# Nanobody substitutions against a HigA family antidote protein

The target is an addiction module antidote protein of the HigA family, from Acetobacter.

Target sequence: MARNSLIPPTSPAAILREDVIPASGRTLDDLACAIGISREQFEHILNEKKEITPEIAKTLAKVFGGGGIWLKMQKEREDWFSENSP

Starting nanobody, numbered sequentially along the chain: QVQLVETGGGLVQTGGSLRLSCKASGRDFSLYSVGWFRQAPGKERDFVAKITIFAGSTTYADSVKGRFTISRDNASNMVYLLMNNLKPEDTAVYYCAAGRVASSRRVRPEHFDYWGQGTQVTVSS

Predicted starting complex, target first:
């Protein structure tokens, strides 16, 4: 089960970069606009340089779906690193 | 919570074909990547094929490329594995698994949160 995994849980950014955004067929500029943030903020989130806030998670869910999955993934990953930090 | 049930296993001759089905129950199944794994007696669970959450991008183990096809139907919560040109070494229990697995991730069992109980595929000479 995921809680006792030796591998960190997948980040929400990884899902966005590798699966969701490519499937959308939309530019990063279009998507940032749809989410209501700057292109720069969006890139920082995608590169895991900024956390997803509850406000951004709500707009991600509106634009891409997934409901609460965005914050859930982020918390699961944060918890894993907190318990397994080198 | 997602529950997965595999069907379609059985006995088939070398060169034959089978189609495995994985039916999911639960909410938001379309938000999971789905993989097929297989386990022969005395061996570890080996990756067979994966289909991603949104793009439907597929990844296959080298040993099955060109022979197996994974597909999904999100409207019916089904994932299929079409297995053509079956060989005796394909004999195994086949498992359907669901998780949130990015395309770049190494495909390992611990990346999948939910598992079916398996269906036996036996390929005779």
């Amino acid at each position: 089960m995921a809680r006792n995994s030796l591998i960190p849980p997948t980040s929400p950014a990884a899902i966005l970069r590798e699966d969701v955004i490519p499937a959308s067929g939309r530019t990063l500029d279009d998507l940032a606009c749809a989410i209501g943030i700057s292109r720069e903020q969006f890139e920082h989130i995608l590169n895991e340089k900024k956390e997803i806030t509850p406000e951004i998670a709500k707009t991600l869910a509106k634009v891409f779906g997934g409901g609460g999955i965005w914050l859930k993934m982020q918390k699961e990953r944060e918890d894993w690193f907190s318990e397994n930090s080198p | 919570q997602v529950q997965l049930v595999e069907t379609g296993g059985g006995l088939v001759q070398t060169g034959g074909s089978l189609r495995l089905s994985c039916k999911a129950s639960g909410r938001d199944f379309s938000l999971y990547s789905v993989g097929w794994f297989r386990q022969a007696p005395g061996k570890e669970r080996d990756f067979v094929a994966k289909i991603t959450i949104f793009a439907g991008s597929t990844t296959y183990a080298d040993s099955v490329k060109g022979r197996f096809t994974i597909s999904r139907d999100n409207a019916s919560n089904m994932v299929y594995l079409l297995m053509n040109n079956l060989k005796p070494e394909d004999t195994a229990v086949y498992y359907c698994a669901a998780g949130r697995v990015a395309s770049s991730r190494r495909v390992r069992p611990e990346h999948f949160d939910y598992w079916g109980q398996g269906t036996q595929v036996t390929v005779s000479s």

All structures and outcomes here are computed predictions, and none has been tested by experiment.

## Ile53Tyr

Ile53, in the binder's CDR2 loop, only grazes target Ile15. How does a tyrosine fare there?

The mutant is expected to be a stronger binder than the starting design and becomes the incumbent. The pose shifts: Tyr53 and Phe54 gain backbone hydrogen bonds with target Asp19, and binder Leu31 reaches target Trp70, while Thr52 and Ala102 lose some packing. The ring may help by settling the loop against Asp19.

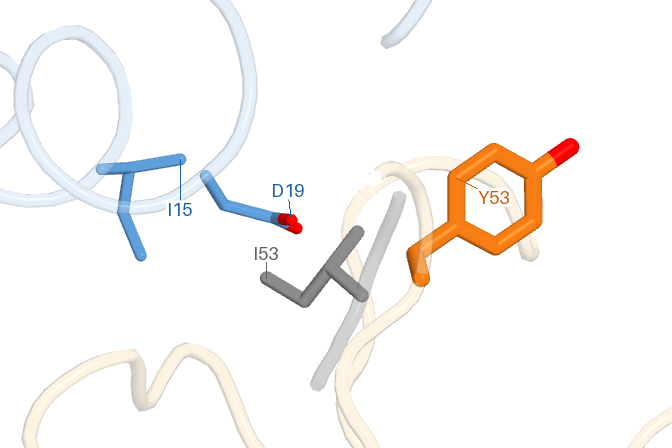
Ile53Tyr near target Ile15 and Asp19, with the old side chain gray, the new one orange and target residues blue. Here and below, any dashes link polar atoms that lie close in one sampled model; the text follows the consensus of the predictions, so the two can differ.

## Phe54Met, Arg108Met and Glu110Trp

Binder Phe54 rests on target Asp19, Val20 and Phe64. In CDR3, Glu110 touches target Asn4 and Ile7, while Arg108 has no lasting partner. What happens when all three change?

Computed binding goes down, and the incumbent stays. Met54 keeps the backbone bond to Asp19 but loses Phe64, Trp110 retains only Ile7, and Met108 makes no steady contact. The lost packing may matter, but no single substitution can be blamed.

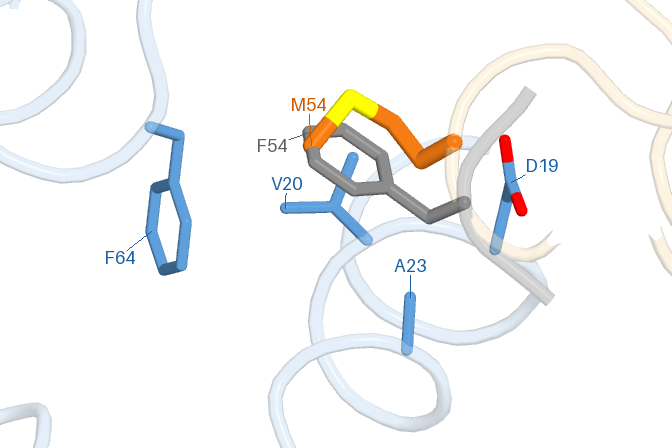
Phe54Met with target Asp19, Val20, Ala23 and Phe64.

## Ser30Phe

Ser30, in the binder's CDR1, brushes target Gly66. What does a large aromatic side chain do here?

It is expected to enhance affinity, and Phe30 is carried forward. The ring lies on target Gly65, Gly66 and Ile69, and binder Asp28 gains a salt bridge with target Lys72, although Leu31 and Glu110 each give up some packing. Glycines leave the backbone exposed, which probably offers a flat ring a good resting place.

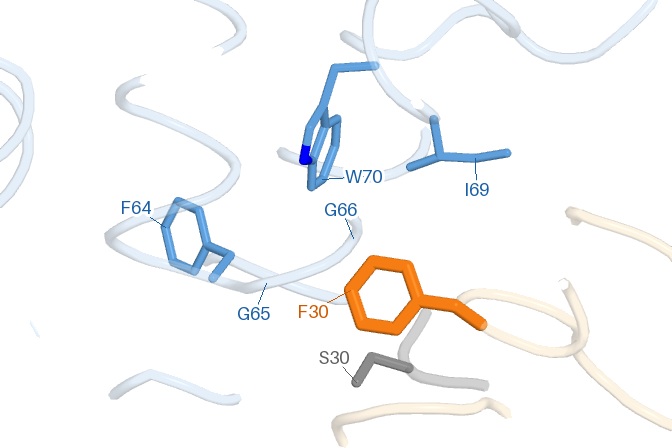
Ser30Phe with target Phe64, Gly65, Gly66, Ile69 and Trp70.

## Phe54Met, Arg100Leu and Val107Thr

Binder Phe54 contacts target Asp19 and Val20. In CDR3, Arg100 has a backbone hydrogen bond with target Thr10 and lies against Ile15, Ile69 and Met73, while Val107 has no steady contact. How does this combination compare?

It scores above the incumbent and replaces it. Met54 keeps the Asp19 backbone bond and Val20, Leu100 keeps Thr10 and Met73, and Thr107 remains unengaged. Binder Leu31 regains target Ile69 as Phe30 loses it, and the Asp28 salt bridge disappears. Leucine may suit these nonpolar surroundings better than a charge near target Lys72, though its effect is not isolated.

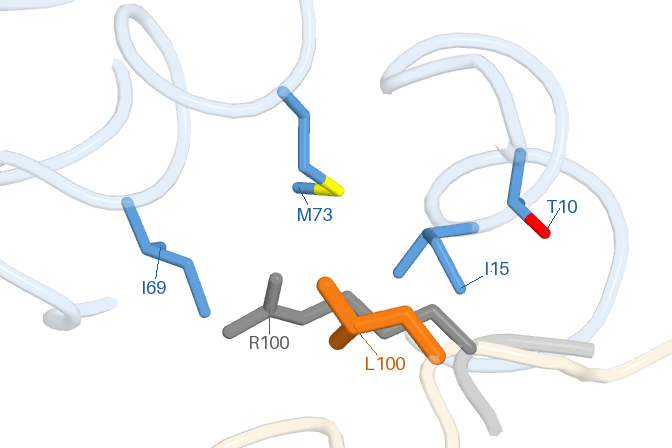
Arg100Leu with target Thr10, Ile15, Ile69 and Met73.

## Ser103His and Arg106Tyr

In the binder's CDR3, Ser103 skims target Glu18, and Arg106 lightly touches target Ile7, Pro8 and Thr10. What follows from placing rings at both positions?

The mutant is predicted to bind better, so both substitutions are kept. His103 presses against Glu18, which Tyr106 only grazes. Binder Phe30 recovers target Ile69, while His111 loses Ile7. A polar ring beside the glutamate is a plausible benefit, but either substitution could be responsible.

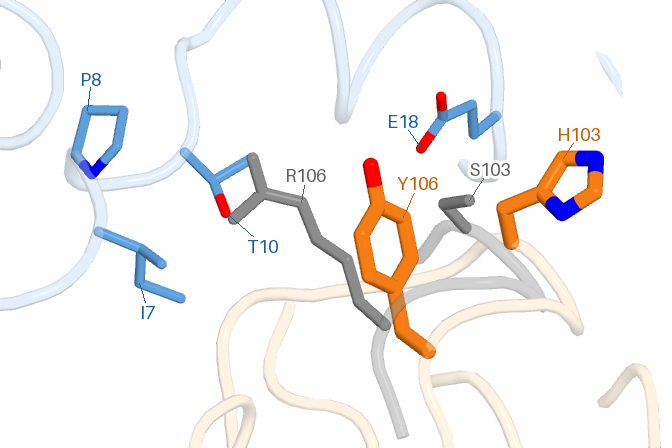
Arg106Tyr and Ser103His with target Ile7, Pro8, Thr10 and Glu18.

## Tyr53Phe and Ala102Phe

Binder Tyr53 makes only slight contact with target Asp19 in this model, and Ala102 sits against target Glu18. How does phenylalanine do at both sites?

Computed binding drops sharply, leaving the incumbent in place. The mutant has no reliable docked position, so its contacts cannot be read. A ring may not fit where alanine sat, or the tyrosine hydroxyl may matter.

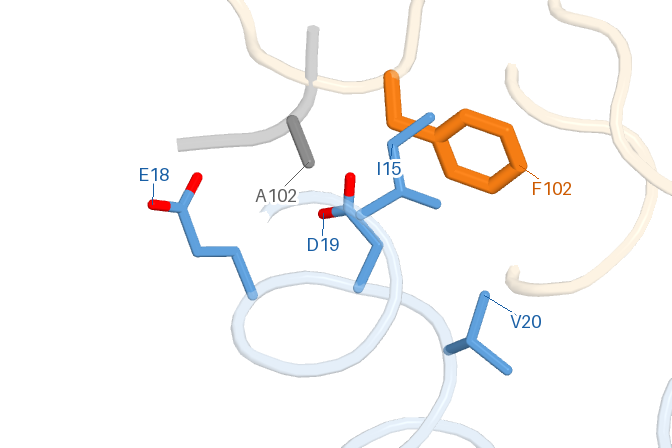
Ala102Phe with target Ile15, Glu18, Asp19 and Val20.

## Phe30Leu and Met54Leu

Binder Phe30 covers target Gly65, Gly66 and Ile69, while Met54 lies against target Asp19 and Val20. What is the effect of two leucines?

The mutant is expected to be a much weaker binder and is dropped. Leu30 reaches only Gly66, Leu54 keeps Val20 and the backbone bond but stops packing against Asp19, and binder Leu31 loses target Ile15. Thinner nonpolar coverage is a likely cause, though the two substitutions cannot be separated.

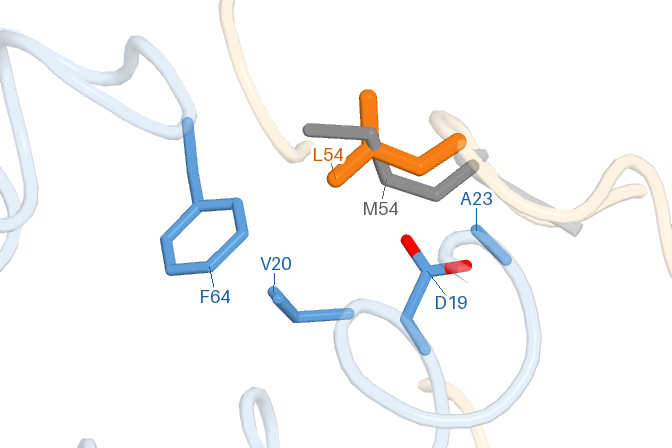
Met54Leu with target Asp19, Val20, Ala23 and Phe64.

## Tyr53Trp

Binder Tyr53 just brushes target Asp19. How does a larger aromatic residue compare?

Tryptophan scores far below the incumbent, so tyrosine stays. Trp53 touches Asp19 just as lightly, and the contacts do not explain the drop. The larger ring may disturb the loop's shape.

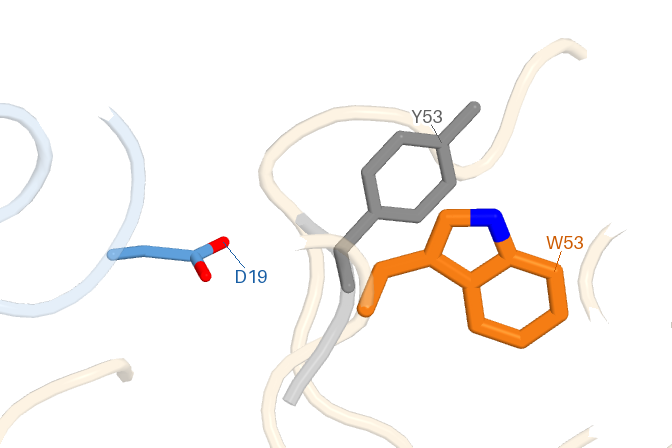
Tyr53Trp beside target Asp19.

## Met54Ile and His103Ser

Binder Met54 has a backbone hydrogen bond with target Asp19 and packs against Asp19 and Val20. His103 leans on target Glu18. What results from isoleucine at the first site and the original serine at the second?

The pair is expected to reduce affinity greatly and is not kept. Ile54 loses the hydrogen bond and only grazes Val20, while Ser103 hardly meets Glu18. Both CDR2 and CDR3 seem to loosen their hold on this target helix.

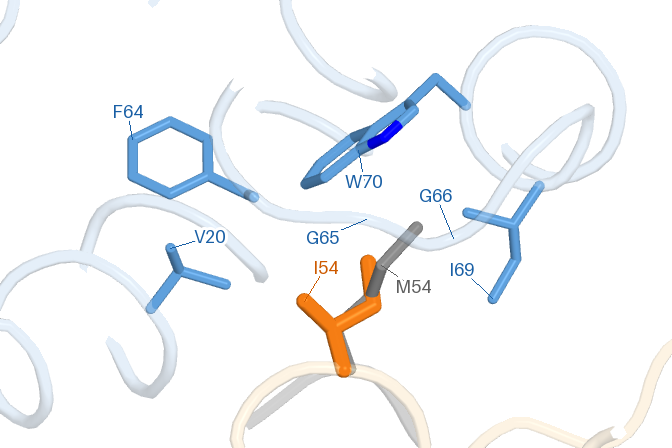
Met54Ile, with the old binder laid onto the new pose, near target Val20, Phe64, Gly65, Gly66, Ile69 and Trp70.

## Leu31Met

Leu31, in the binder's CDR1, nestles against target Ile15, Ile69 and Trp70. What does a longer, unbranched side chain change?

The mutant is predicted to bind worse, and Leu31 remains. Met31 keeps Ile69 and Trp70 but trades Ile15 for Val20. Leucine's branched shape probably fits this hydrophobic patch more closely, with less flexibility to give up on binding.

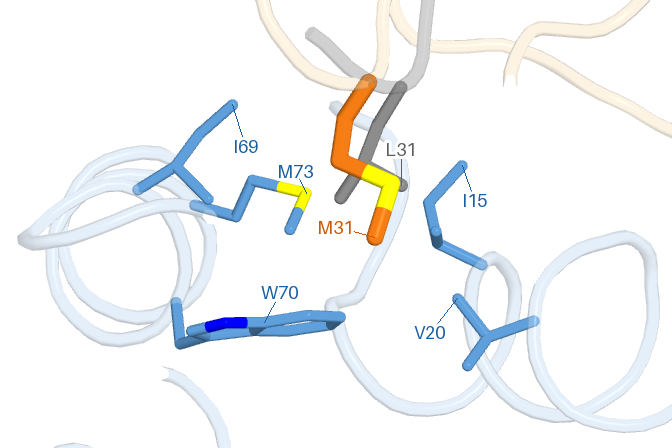
Leu31Met with target Ile15, Val20, Ile69, Trp70 and Met73.

## Val34Met

Val34, in the binder's CDR1, has no lasting contact with the target. How does the mutant fare with methionine there?

Computed binding goes up, making this the new incumbent. Met34 has no steady target contact either, so the contacts offer no explanation. This position usually points into the nanobody core, where methionine might support the binding loops.

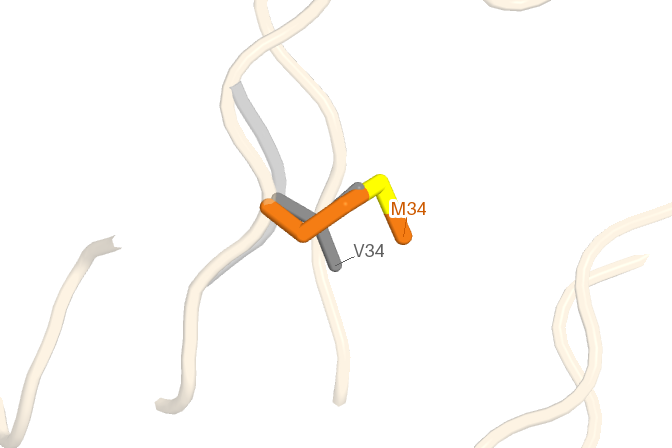
Val34Met, with no target residue close enough to be drawn.

## Met54Ile

Binder Met54 now touches target Val20 and keeps its backbone hydrogen bond with Asp19. What does isoleucine do on its own?

This mutant is expected to be a weaker binder, so Met54 is retained. Ile54 preserves the hydrogen bond and packs against Asp19, Val20 and Ala23, so wider contact does not guarantee a better prediction. Branching close to the backbone may strain the loop.

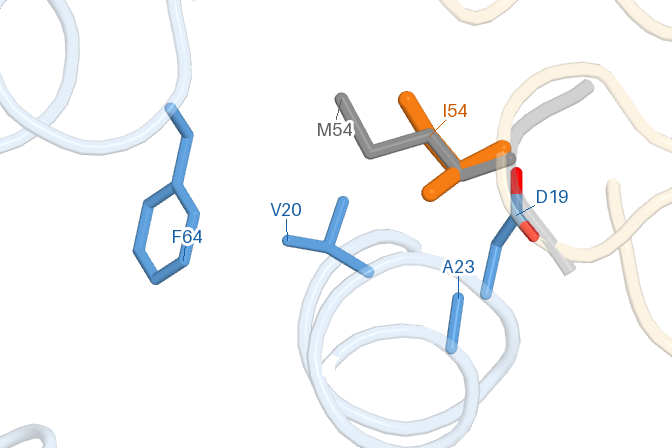
Met54Ile with target Asp19, Val20, Ala23 and Phe64.

## Thr52His, Tyr53Thr and Glu110Gln

In the binder's CDR2, Thr52 hydrogen-bonds to target Asp19, and Tyr53 has a backbone bond with the same residue. Glu110 skims target Ile7. How do these three substitutions fare together?

The mutant scores far below the incumbent and is set aside. It yields no trustworthy pose. Altering two neighbors that hold Asp19 is the likelier cause, although Glu110Gln cannot be ruled out.

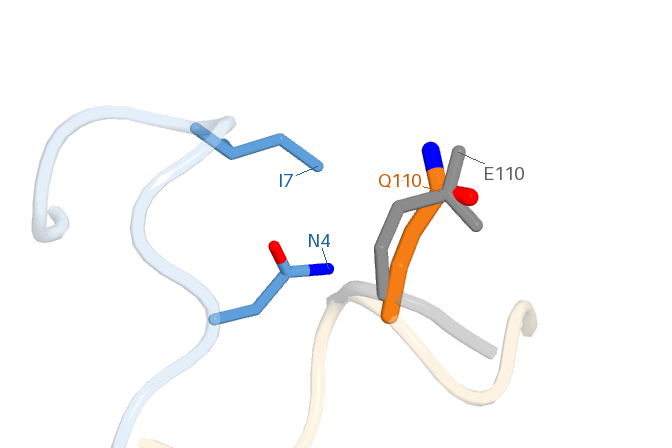
Glu110Gln with target Asn4 and Ile7.

## Phe30Leu and Thr52Ser

Binder Phe30 spans target Gly65, Gly66 and Ile69, and Thr52 hydrogen-bonds to target Asp19. What happens when both become smaller?

The mutant is predicted to bind much worse, and the incumbent holds. Ser52 keeps the hydrogen bond and binder Met54 gains packing against Asp19, but Leu30 again reaches only Gly66. That recurring loss points toward the missing ring, although Phe30Leu is not tested alone.

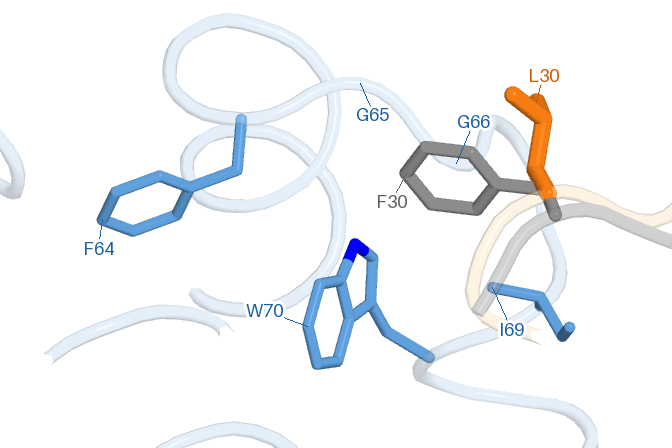
Phe30Leu with target Phe64, Gly65, Gly66, Ile69 and Trp70.

## Tyr53Arg

Binder Tyr53 has a backbone hydrogen bond with the acidic target residue Asp19. What does a positive charge do here?

Arginine is expected to reduce affinity sharply and is not adopted. The model cannot place the mutant with confidence. A nearby opposite charge apparently does not make up for tyrosine's shape.

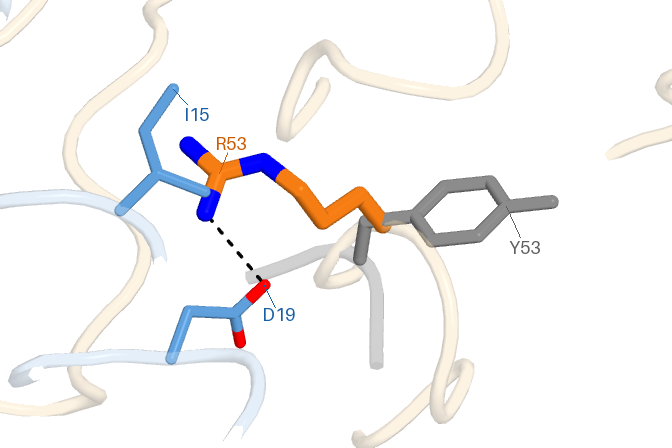
Tyr53Arg with target Ile15 and Asp19.

## Tyr53Asn

The incumbent's Tyr53 still makes its backbone bond with target Asp19. How does a small polar residue compare?

Computed binding falls steeply, so Tyr53 stays. Asn53 loses the bond and merely grazes Asp19, while binder Phe30 loses target Ile69. A backbone bond needs no particular side chain, which suggests that tyrosine acts by positioning the loop.

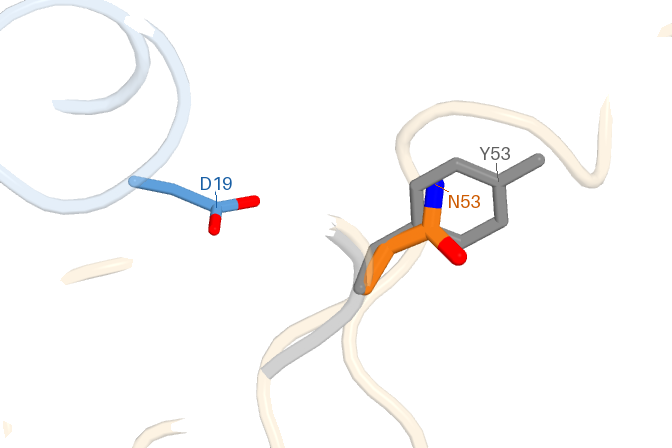
Tyr53Asn beside target Asp19.

## Met34Val and Met54Ile

Binder Met34 has no steady target contact, while Met54 touches target Val20 and has a backbone bond with Asp19. What follows from replacing both methionines?

The mutant is expected to be a far weaker binder, and the incumbent is unchanged. Val34 stays off the interface, Ile54 makes the same contacts as in the single mutant, and binder Asp113 gains packing against target Arg3. The drop exceeds that of Met54Ile alone, consistent with an indirect benefit from Met34.

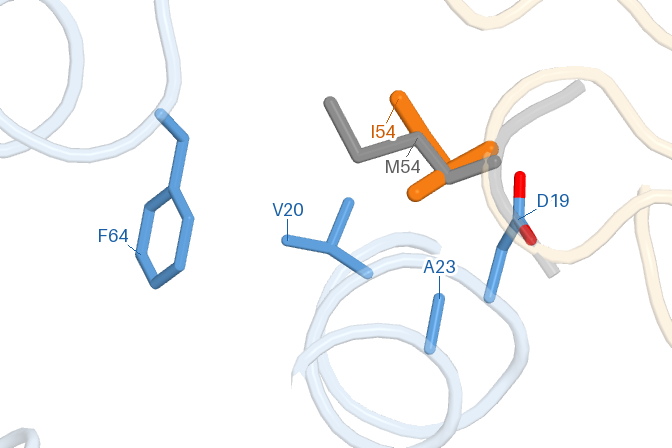
Met54Ile with target Asp19, Val20, Ala23 and Phe64.

## What this target wants from a binder

The best design carries Ser30Phe, Val34Met, Ile53Tyr, Phe54Met, Arg100Leu, Ser103His, Arg106Tyr and Val107Thr. It is predicted to bind far better than the starting design, with a confidently modelled interface.

Final sequence: QVQLVETGGGLVQTGGSLRLSCKASGRDFFLYSMGWFRQAPGKERDFVAKITYMAGSTTYADSVKGRFTISRDNASNMVYLLMNNLKPEDTAVYYCAAGLVAHSRYTRPEHFDYWGQGTQVTVSS

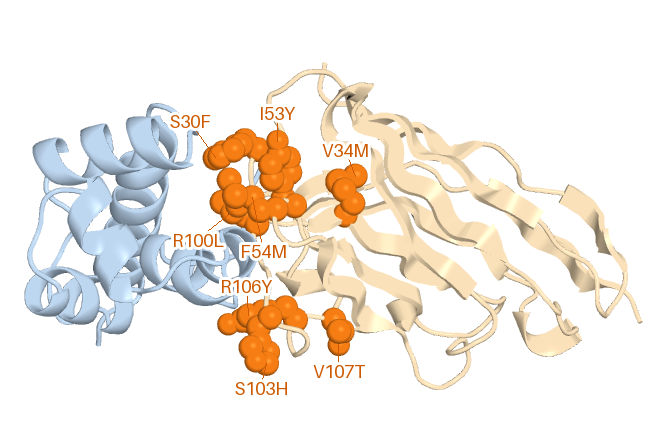
The final complex, with the target pale blue, the binder pale orange and side chains that differ from the start as orange spheres.

In CDR1, the predictions favor an aromatic ring at binder position 30 over target Gly65, Gly66 and Ile69, and leucine at 31 against target Ile15, Ile69 and Trp70. Methionine is favored at 34 despite lying off the interface.

In CDR2, they favor a loop that holds target Asp19 through a hydrogen bond from Thr52 and backbone bonds involving Tyr53, Met54 and Ala55, with the last two covering target Val20 and Ala23. Tyrosine is preferred at 53, and flexible methionine over isoleucine at 54.

In CDR3, the favored design places nonpolar Leu100 on target Met73, and small Ala102 and polar His103 on target Glu18. Binder Arg105 and Asp113 form salt bridges with target Glu18 and Arg3, respectively. None of these residues is tested singly, so their roles are less certain.

The predictions argue against tryptophan, arginine or asparagine at 53, methionine at 31 and isoleucine at 54. Leucine at 30 and phenylalanine at 102 also look unfavorable, though that evidence comes only from combined substitutions.